# Exploring a minibinder's interface with primosomal replication protein N

The target is primosomal replication protein N from Alcaligenaceae, a bacterial protein involved in restarting DNA replication. The site consists of strands and neighbouring loops that mix small or nonpolar side chains with positively charged ones.

Target sequence: MADMANQVRLDANVIASGPLRYSPAGLPILDMTLAHQSEQMEAGRMRRVELEIAAVAMGDLASVLADTPLGCAVRVEGFLLPARKGSPRIVLHLQRVQRLLATDTVMTA

Starting minibinder, 91 residues: QSIEEMGRLLLENKDAFVDVISELSGASKEEVEKGYEFQKERPKSPEEAYELFAAVAYEFVFGFILPFPETWTEEEKEDDRELIEKVLKAV

In silico complex, binder last:
């Protein structure tokens, strides 16, 4: 089977962030909620898009993101995974995060 | 049979559970025990104990990091029972 893409790029604001926590094996984990608003062209029409998505960072990326202020604008890249096998709850697993402040800063898992 | 009863049994048999997870995963007993000790707060209930043991089993045996327990649905907790029951049978 050929490689199948599973990559999401999203500009968003961090509207919720849990505390930095750790898996049983000690891996840092940071849960976040990202809010996105945009206008997209679809079938010749402009569509306003508003969404909130659950995101998670793990490892060094989680540790780096732990001090991200609420409301911070970010550009993220990652992949989609159900929260658990068979769950309809989809989580964006962050691989790269760029804070959109006066200067761009890229953070990678 | 209930989540509470399984949590109690897991607490009563922690060392045996650690041994089984170590054998199934290939991780050392020390590594598995640190997974429990890393959560320095003892579970406040049998249900919390069940949740901890499930998270340990999933990570060490299957390499899957569960979301934190406050987000689990009842269906998901029921699915974990199959795994935990298998481990308890090995105890």
């Amino acid at each position: 089977m050929a490689d199948m893409a599973n990559q999401v790029r999203l500009d968003a604001n961090v509207i919720a962030s849990g505390p930095l926590r750790y898996s049983p094996a000690g891996l840092p984990i940071l849960d976040m909620t990202l809010a996105h608003q945009s206008e997209q062209m679809e079938a010749g029409r402009m569509r306003r898009v508003e969404l909130e998505i659950a995101a998670v960072a793990m490892g060094d990326l989680a540790s780096v993101l732990a001090d991200t202020p609420l409301g911070c604008a970010v550009r993220v890249e990652g992949f989609l995974l159900p929260a658990r096998k068979g769950s309809p709850r989809i989580v964006l697993h962050l691989q790269r995060v760029q804070r959109l402040l006066a200067t761009d800063t890229v953070m990678t898992a | 049979q209930s989540i509470e009863e399984m949590g109690r049994l897991l607490l009563e048999n922690k060392d045996a559970f650690v041994d089984v997870i170590s054998e199934l995963s290939g991780a050392s007993k020390e590594e598995v025990e640190k997974g429990y000790e890393f959560q320095k707060e003892r579970p406040k209930s049998p249900e919390e104990a069940y949740e901890l043991f499930a998270a340990v089993a999933y990570e060490f045996v299957f390499g899957f990091i569960l979301p934190f327990p406050e987000t689990w649905t009842e269906e998901e907790k029921e699915d974990d029972r199959e795994l935990i029951e298998k481990v308890l049978k090995a105890v």

Every structure and outcome here is computed, so each verdict reflects a prediction about the interface rather than a laboratory measurement.

At the start, the binder's helices 3 and 4 meet the target's Y22 to G26 stretch. The following binder loop and helix 5 reach the target's R21, R84 and R89. Each candidate makes one or more substitutions in the running best, the top-ranked binder so far, and is compared with it.

## 1. F64Y

What does F64Y do in the loop after helix 4?

Prediction: The candidate ranks worse. The phenylalanine only grazes the target's A83 and R84, yet adding a hydroxyl leaves the binder without a reliable placement. Such light contacts do not explain the result.

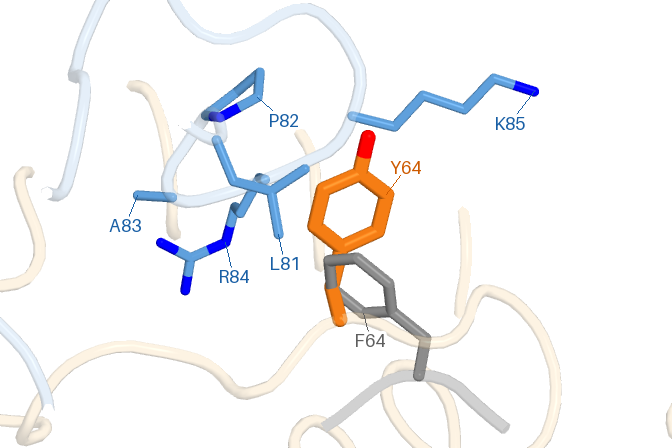
F64Y near target residues L81 to K85, with the old side chain gray, the new one orange and the target's residues blue. Throughout, dashed lines are the polar contacts of just the one model drawn; the text counts only contacts that most of the models share.

## 2. F68Q

How does F68Q fare, further along that loop?

Prediction: The modelled interface deteriorates. F68 lies against the target's R21 and I29, and with glutamine the binding position becomes uncertain. A flexible, polar amide probably covers these side chains less well than a flat ring.

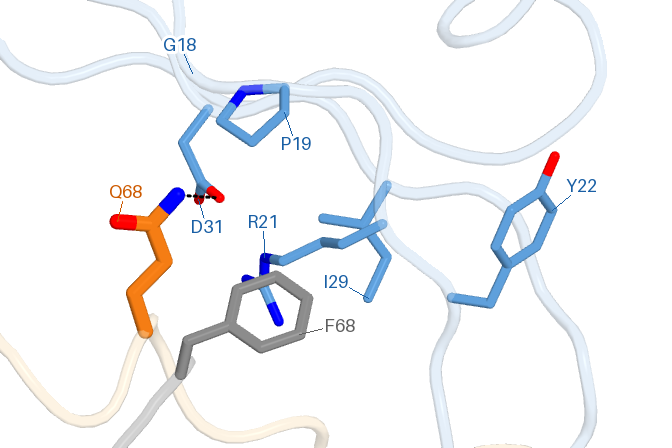
F68Q with target residues including R21 and I29.

## 3. K34Y+T71W

What happens when K34Y in helix 3 accompanies T71W in the loop?

Prediction: The pair ranks worse. K34 has no lasting contact with the target, while T71 has a backbone hydrogen bond to the target's R89. No dependable arrangement emerges afterwards. Bulky tryptophan may disturb the loop, but either substitution could be responsible.

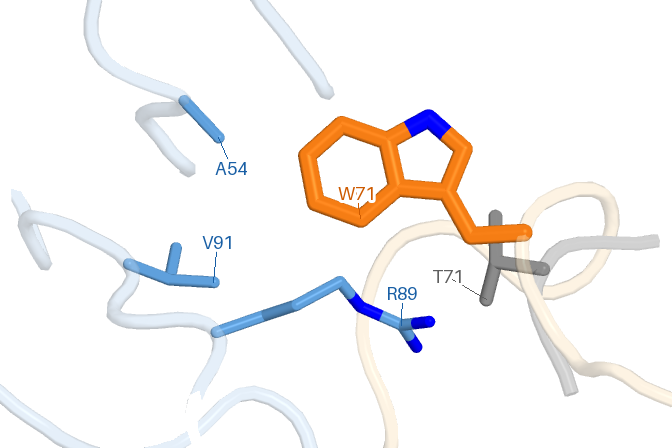
T71W with the target's A54, R89 and V91.

## 4. F68Y+E76D

Does F68Y in the loop, with E76D in helix 5, help or hurt?

Prediction: The combination is predicted to be damaging, and the binder's placement is unresolved. F68Y adds a hydroxyl to the ring beside the target's R21 and I29. E76D shortens a side chain that rests on the target's R84 and forms a salt bridge with its R89. Added polarity or lost reach could each matter.

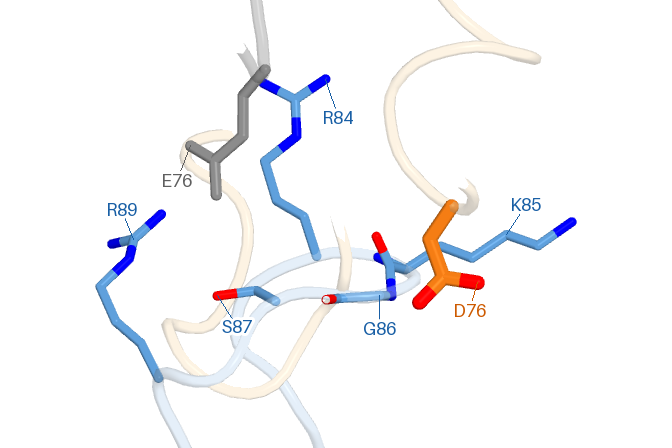
E76D laid onto the earlier pose, near the target's R84 and R89.

## 5. E59P+E70R

What follows from E59P in helix 4 plus E70R in the loop?

Prediction: This candidate ranks worse, so the starting design remains the running best. E59 hydrogen-bonds to the target's S23 and A25 backbone, and E70 forms a salt bridge with the target's R21. Proline removes the bonding group and tends to break helices, while arginine reverses the charge. Either could explain why no convincing complex appears.

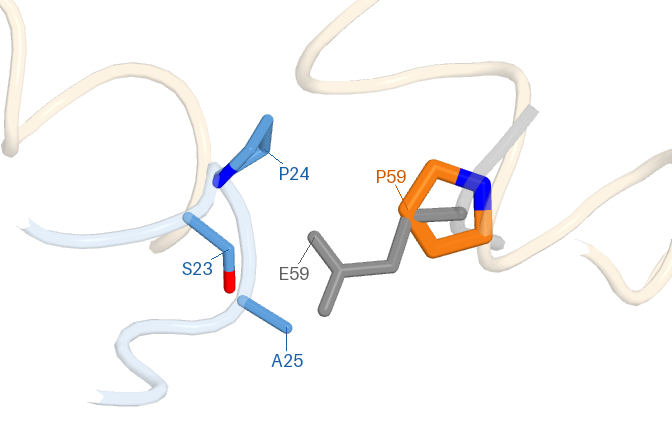
E59P laid onto the earlier pose, beside the target's S23, P24 and A25.

## 6. L66P+T71E

How does the design respond to L66P+T71E, both in the loop?

Prediction: The modelled interface improves, and both substitutions enter the running best. L66 leaned on the target's R84, whereas P66 brushes its P24. The backbone hydrogen bond at binder position 71 switches from the target's R89 to R84.

The binder also shifts. Its F38 gains contact with the target's A25, its A55 meets target P24, and its Q39 hydrogen-bonds to that proline's backbone. Meanwhile, binder P67 leaves target A83, and binder F68 leaves target R21 and I29. Proline may stiffen the loop into a shape that suits this arrangement, though neither substitution is tested alone.

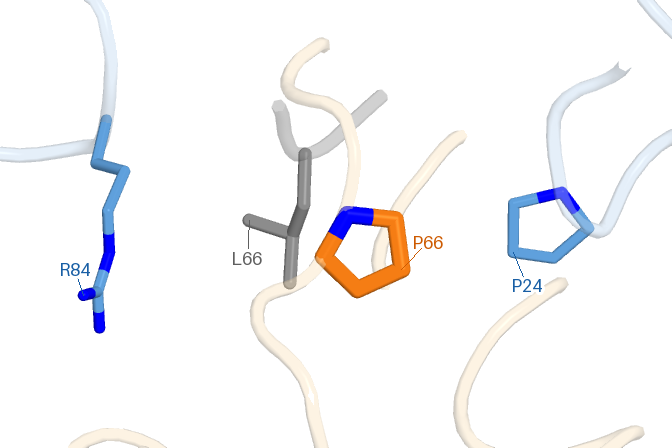
L66P with the target's P24 and R84.

## 7. V56F

What is the effect of V56F in helix 4?

Prediction: The candidate ranks far worse. Valine sits against the target's P24 and A25, and with phenylalanine the binder cannot be placed with confidence. The space probably suits a compact nonpolar group and cannot take a large ring.

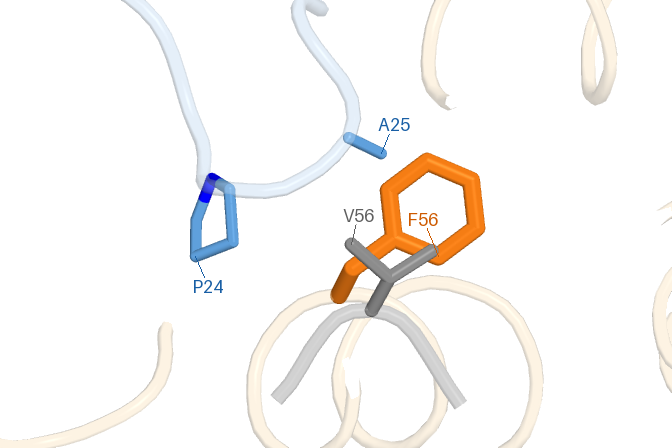
V56F beside the target's P24 and A25.

## 8. F64E+E71L

Where does the loop pair F64E+E71L rank?

Prediction: It falls far below the running best, with no settled binding position. Since the shift, F64 lies against the target's L81, P82, R84 and K85. Glutamate offers a complementary charge but probably cannot replace the ring's broad surface. E71L may also unsettle the backbone hydrogen bond to target R84.

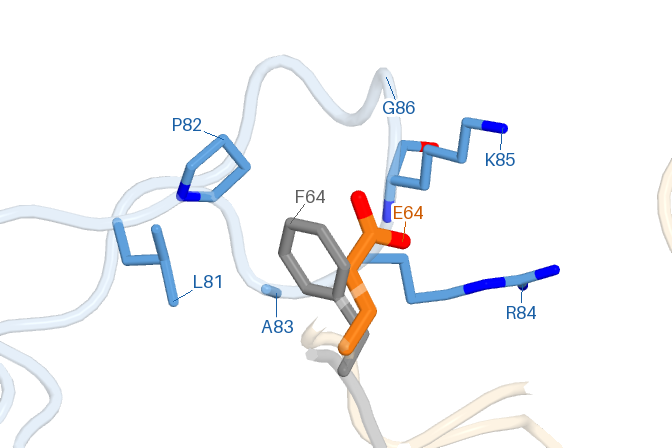
F64E laid onto the earlier pose, along target residues L81 to G86.

## 9. E59T

What does E59T do in helix 4?

Prediction: The modelled interface deteriorates sharply. Glutamate touches the target's A25 and hydrogen-bonds to its backbone and to target S23. With threonine, the placement is unreliable. This shorter side chain likely cannot reach the same partners.

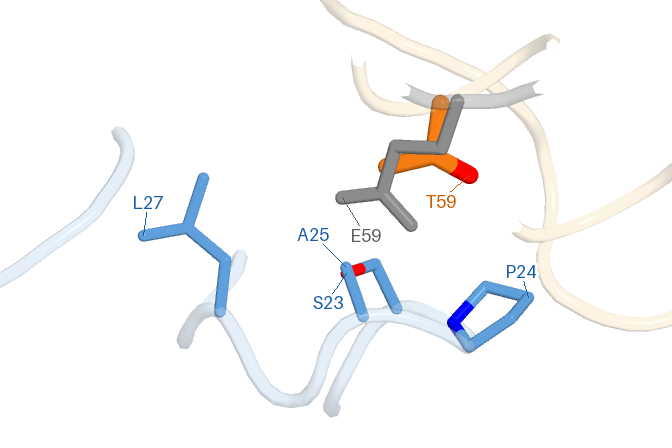
E59T with the target's S23, P24, A25 and L27.

## 10. D79E

How does D79E in helix 5 fare?

Prediction: It is predicted to be severely damaging. Aspartate forms a salt bridge with the target's K85. Glutamate keeps the charge, yet the complex becomes ill-defined, suggesting that side-chain length and geometry matter here too.

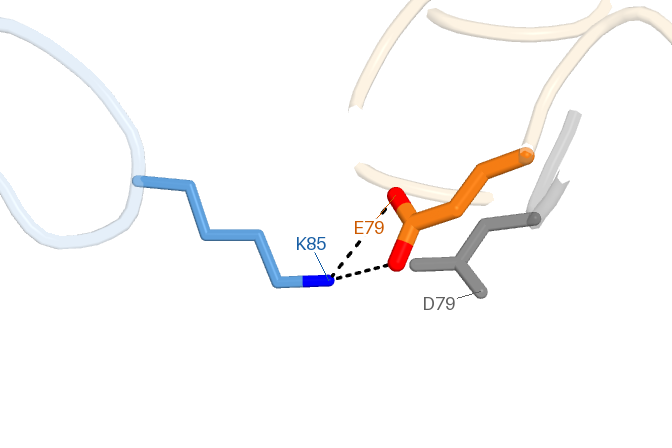
D79E beside the target's K85.

## 11. P67Q+E71Q

What comes of P67Q+E71Q in the loop?

Prediction: The pair ranks far worse. Both original residues engage the target's R84, P67 by packing and E71 through a backbone hydrogen bond. The variant has no trustworthy placement. Losing proline's rigidity or glutamate's charge could be the cause, but this candidate cannot separate them.

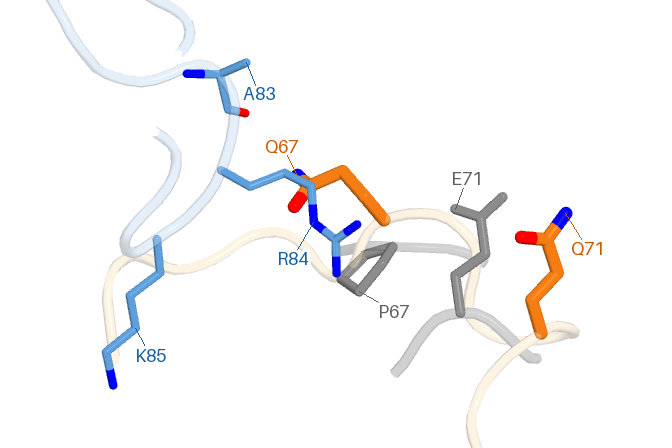
P67Q+E71Q laid onto the earlier pose, with the target's A83, R84 and K85.

## 12. F64Y

What does F64Y do in the loop of the current running best?

Prediction: The candidate ranks far better and becomes the running best. Tyrosine touches the same target residues as phenylalanine, L81, P82, R84 and K85, so the contacts alone do not explain the gain.

The same substitution ranks worse in candidate 1, where the original ring hardly reaches the target. The shift that accompanies L66P+T71E plausibly puts it where a polar tip is useful. A substitution's value can depend on the changes that precede it.

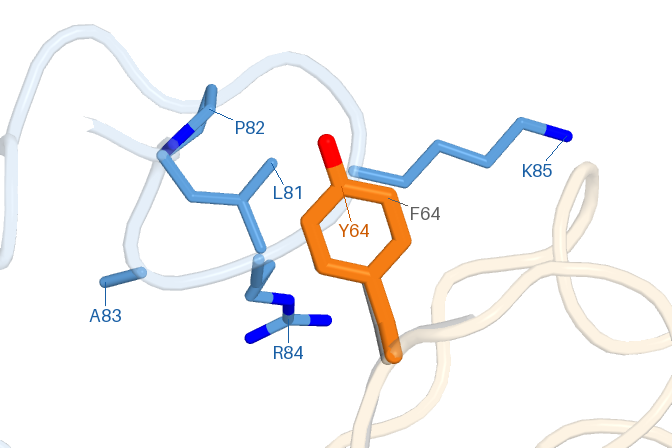
F64Y alongside target residues L81 to K85.

## 13. E59H

Does E59H in helix 4 help or hurt?

Prediction: It ranks far worse, leaving the binding arrangement in doubt. Histidine can form hydrogen bonds, but its ring probably cannot reproduce glutamate's bonds to the target's S23 and A25 backbone. A need for a carboxylate with this reach would also fit the threonine and proline results.

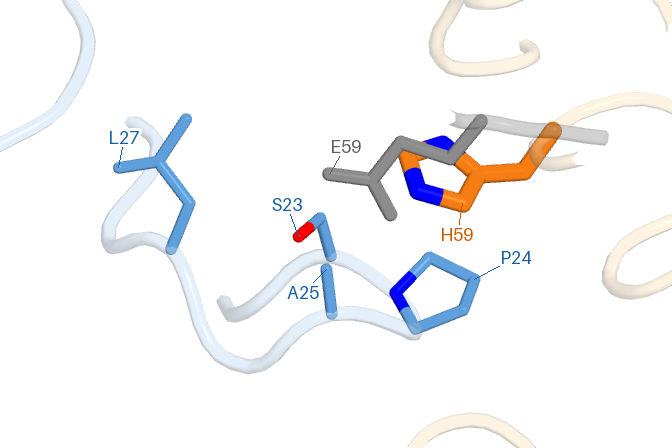
E59H with the target's S23, P24, A25 and L27.

## 14. F68K+D79E

What happens with F68K in the loop and D79E in helix 5?

Prediction: The modelled interface deteriorates greatly, and no clear placement survives. F68 no longer touches the target consistently, while D79 pairs with the target's K85. D79E is the likelier cause, given candidate 10, although F68K may contribute.

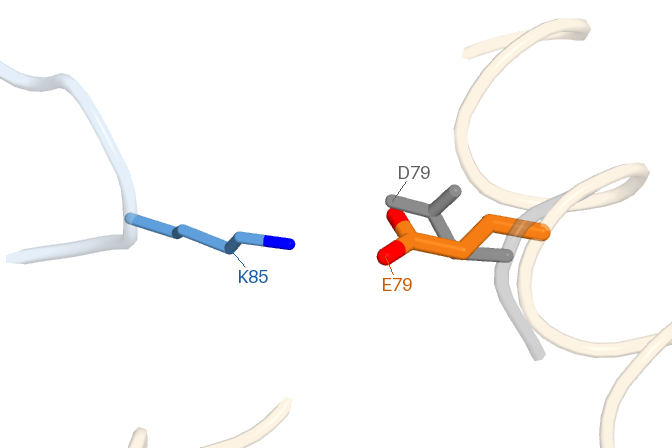
D79E laid onto the earlier pose, beside the target's K85.

## 15. G35V

How does G35V in helix 3 compare with the running best?

Prediction: It ranks far worse. Glycine skims the target's P24 and A25, and valine makes fuller contact with A25. However, binder F38 loses target A25 and G26, and binder Q39 stops resting against target P24. The added bulk seems to gain a contact by displacing its neighbours.

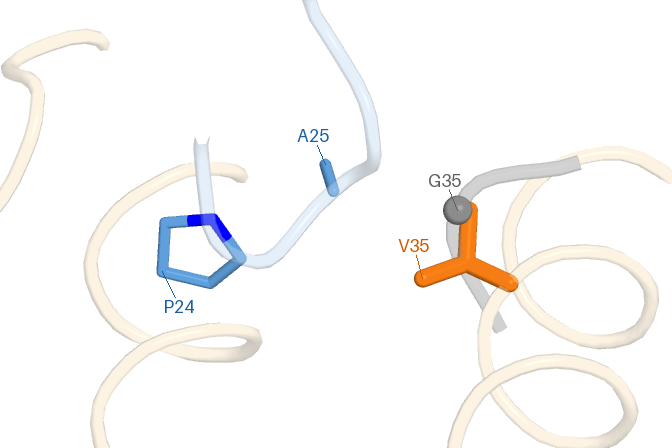
G35V beside the target's P24 and A25.

## 16. D19E+F68K

What results from D19E in helix 2 together with F68K in the loop?

Prediction: The pair is predicted to be highly damaging, with the binder's position left uncertain. Neither original residue has a persistent target contact, so the contacts offer no explanation. An effect on the binder's own shape is possible.

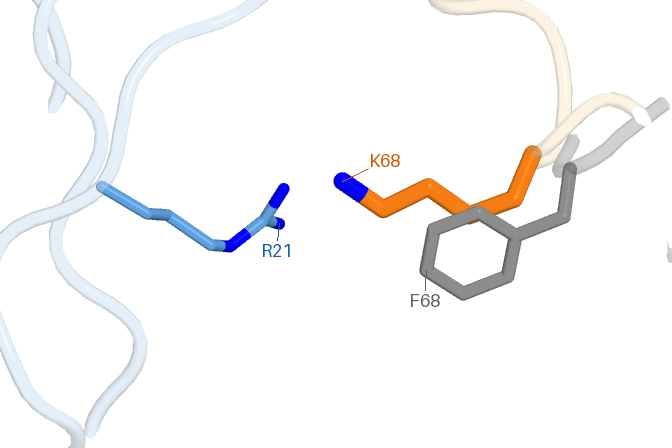
F68K laid onto the earlier pose, with the target's R21.

## 17. I65Y

Where does I65Y, in the loop, rank?

Prediction: It ranks worse. Isoleucine touches the target's S23 and I29, while tyrosine keeps S23 and trades I29 for P24. Binder P66 loses target P24, and target K85 loses both its packing with binder F62 and its salt bridge with binder D79. The larger side chain may push the loop out of position.

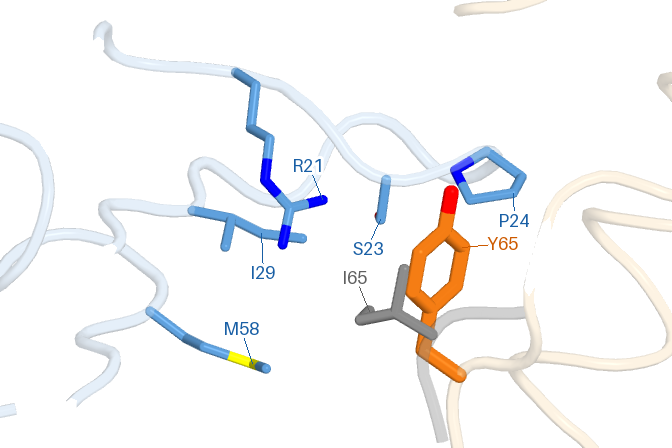
I65Y with target residues including S23, P24 and I29.

## 18. Q39W+Y64I

What do Q39W in helix 3 and Y64I in the loop do together?

Prediction: The modelled interface deteriorates steeply. Tryptophan preserves glutamine's packing and hydrogen bond at the target's P24, but isoleucine loses the tyrosine's contacts with target L81, P82, R84 and K85. Binder F62 and D79 also release target K85, and binder F38 leaves target A25. This points toward the missing ring at position 64, though Q39W cannot be cleared.

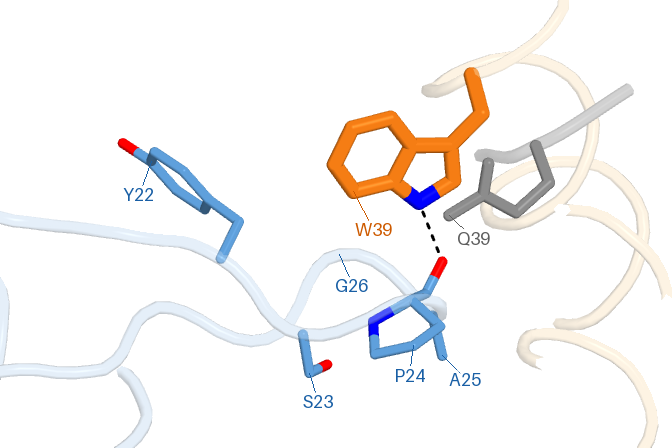
Q39W along target residues Y22 to G26.

## 19. F38N+Q39N

How does F38N+Q39N in helix 3 fare?

Prediction: The candidate ranks far worse and yields no credible placement. F38 covers the target's P24, A25 and G26, while Q39 touches that proline and hydrogen-bonds to its backbone. Asparagine probably offers too little nonpolar surface at position 38, too little reach at 39, or both.

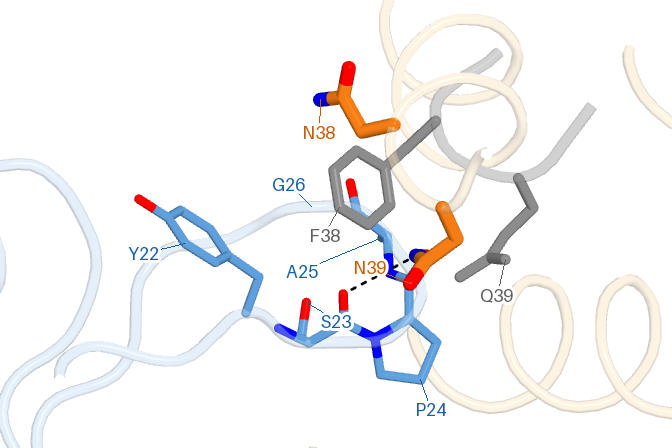
F38N+Q39N along target residues Y22 to G26.

## The overall best design

Candidate 12 is the overall best. It carries F64Y+L66P+T71E, ranks far better than the start and has a confidently predicted interface.

Final sequence: QSIEEMGRLLLENKDAFVDVISELSGASKEEVEKGYEFQKERPKSPEEAYELFAAVAYEFVFGYIPPFPEEWTEEEKEDDRELIEKVLKAV

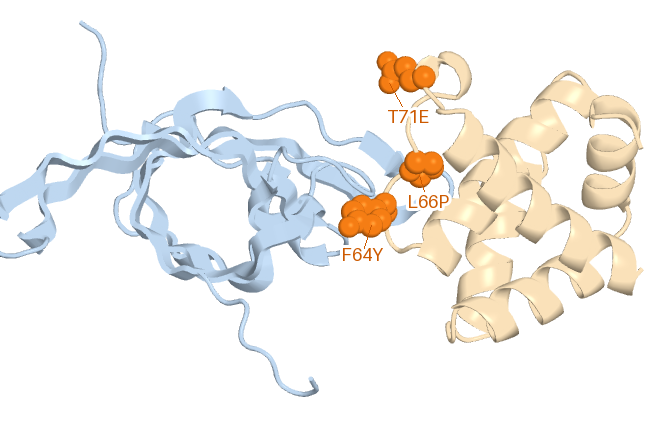
The whole final complex, with the target pale blue, the binder pale orange and side chains that differ from the start as orange spheres.

## What this target wants from a binder

Around the target's S23 to G26 stretch, the predictions favor a close, mostly nonpolar fit. The binder supplies aromatic F38 and F60, compact A55 and V56, and glycine at 35, with I65 reaching target S23 and I29. Hydrogen bonds come from binder Q39 and E59, and glutamate at 59 outranks every replacement tried.

Along the target's L81 to K85 stretch, they favor an aromatic ring at binder position 64, preferably tyrosine once P66 and E71 are present. Binder P67 and F62 lie against target R84 and K85 respectively, and binder E71 adds a backbone hydrogen bond to R84. Acidic side chains complete this patch, with binder E76 pairing with target R84 and binder D79 with target K85.

The predictions argue against extra bulk at binder positions 35, 56 and 65, and against lengthening D79. Removing the rings at 38 and 64 or the proline at 67 also looks unfavorable, though that evidence comes from paired substitutions. Even positions without steady target contacts may be costly to change, and a rejected substitution can deserve another look after the modelled binder shifts.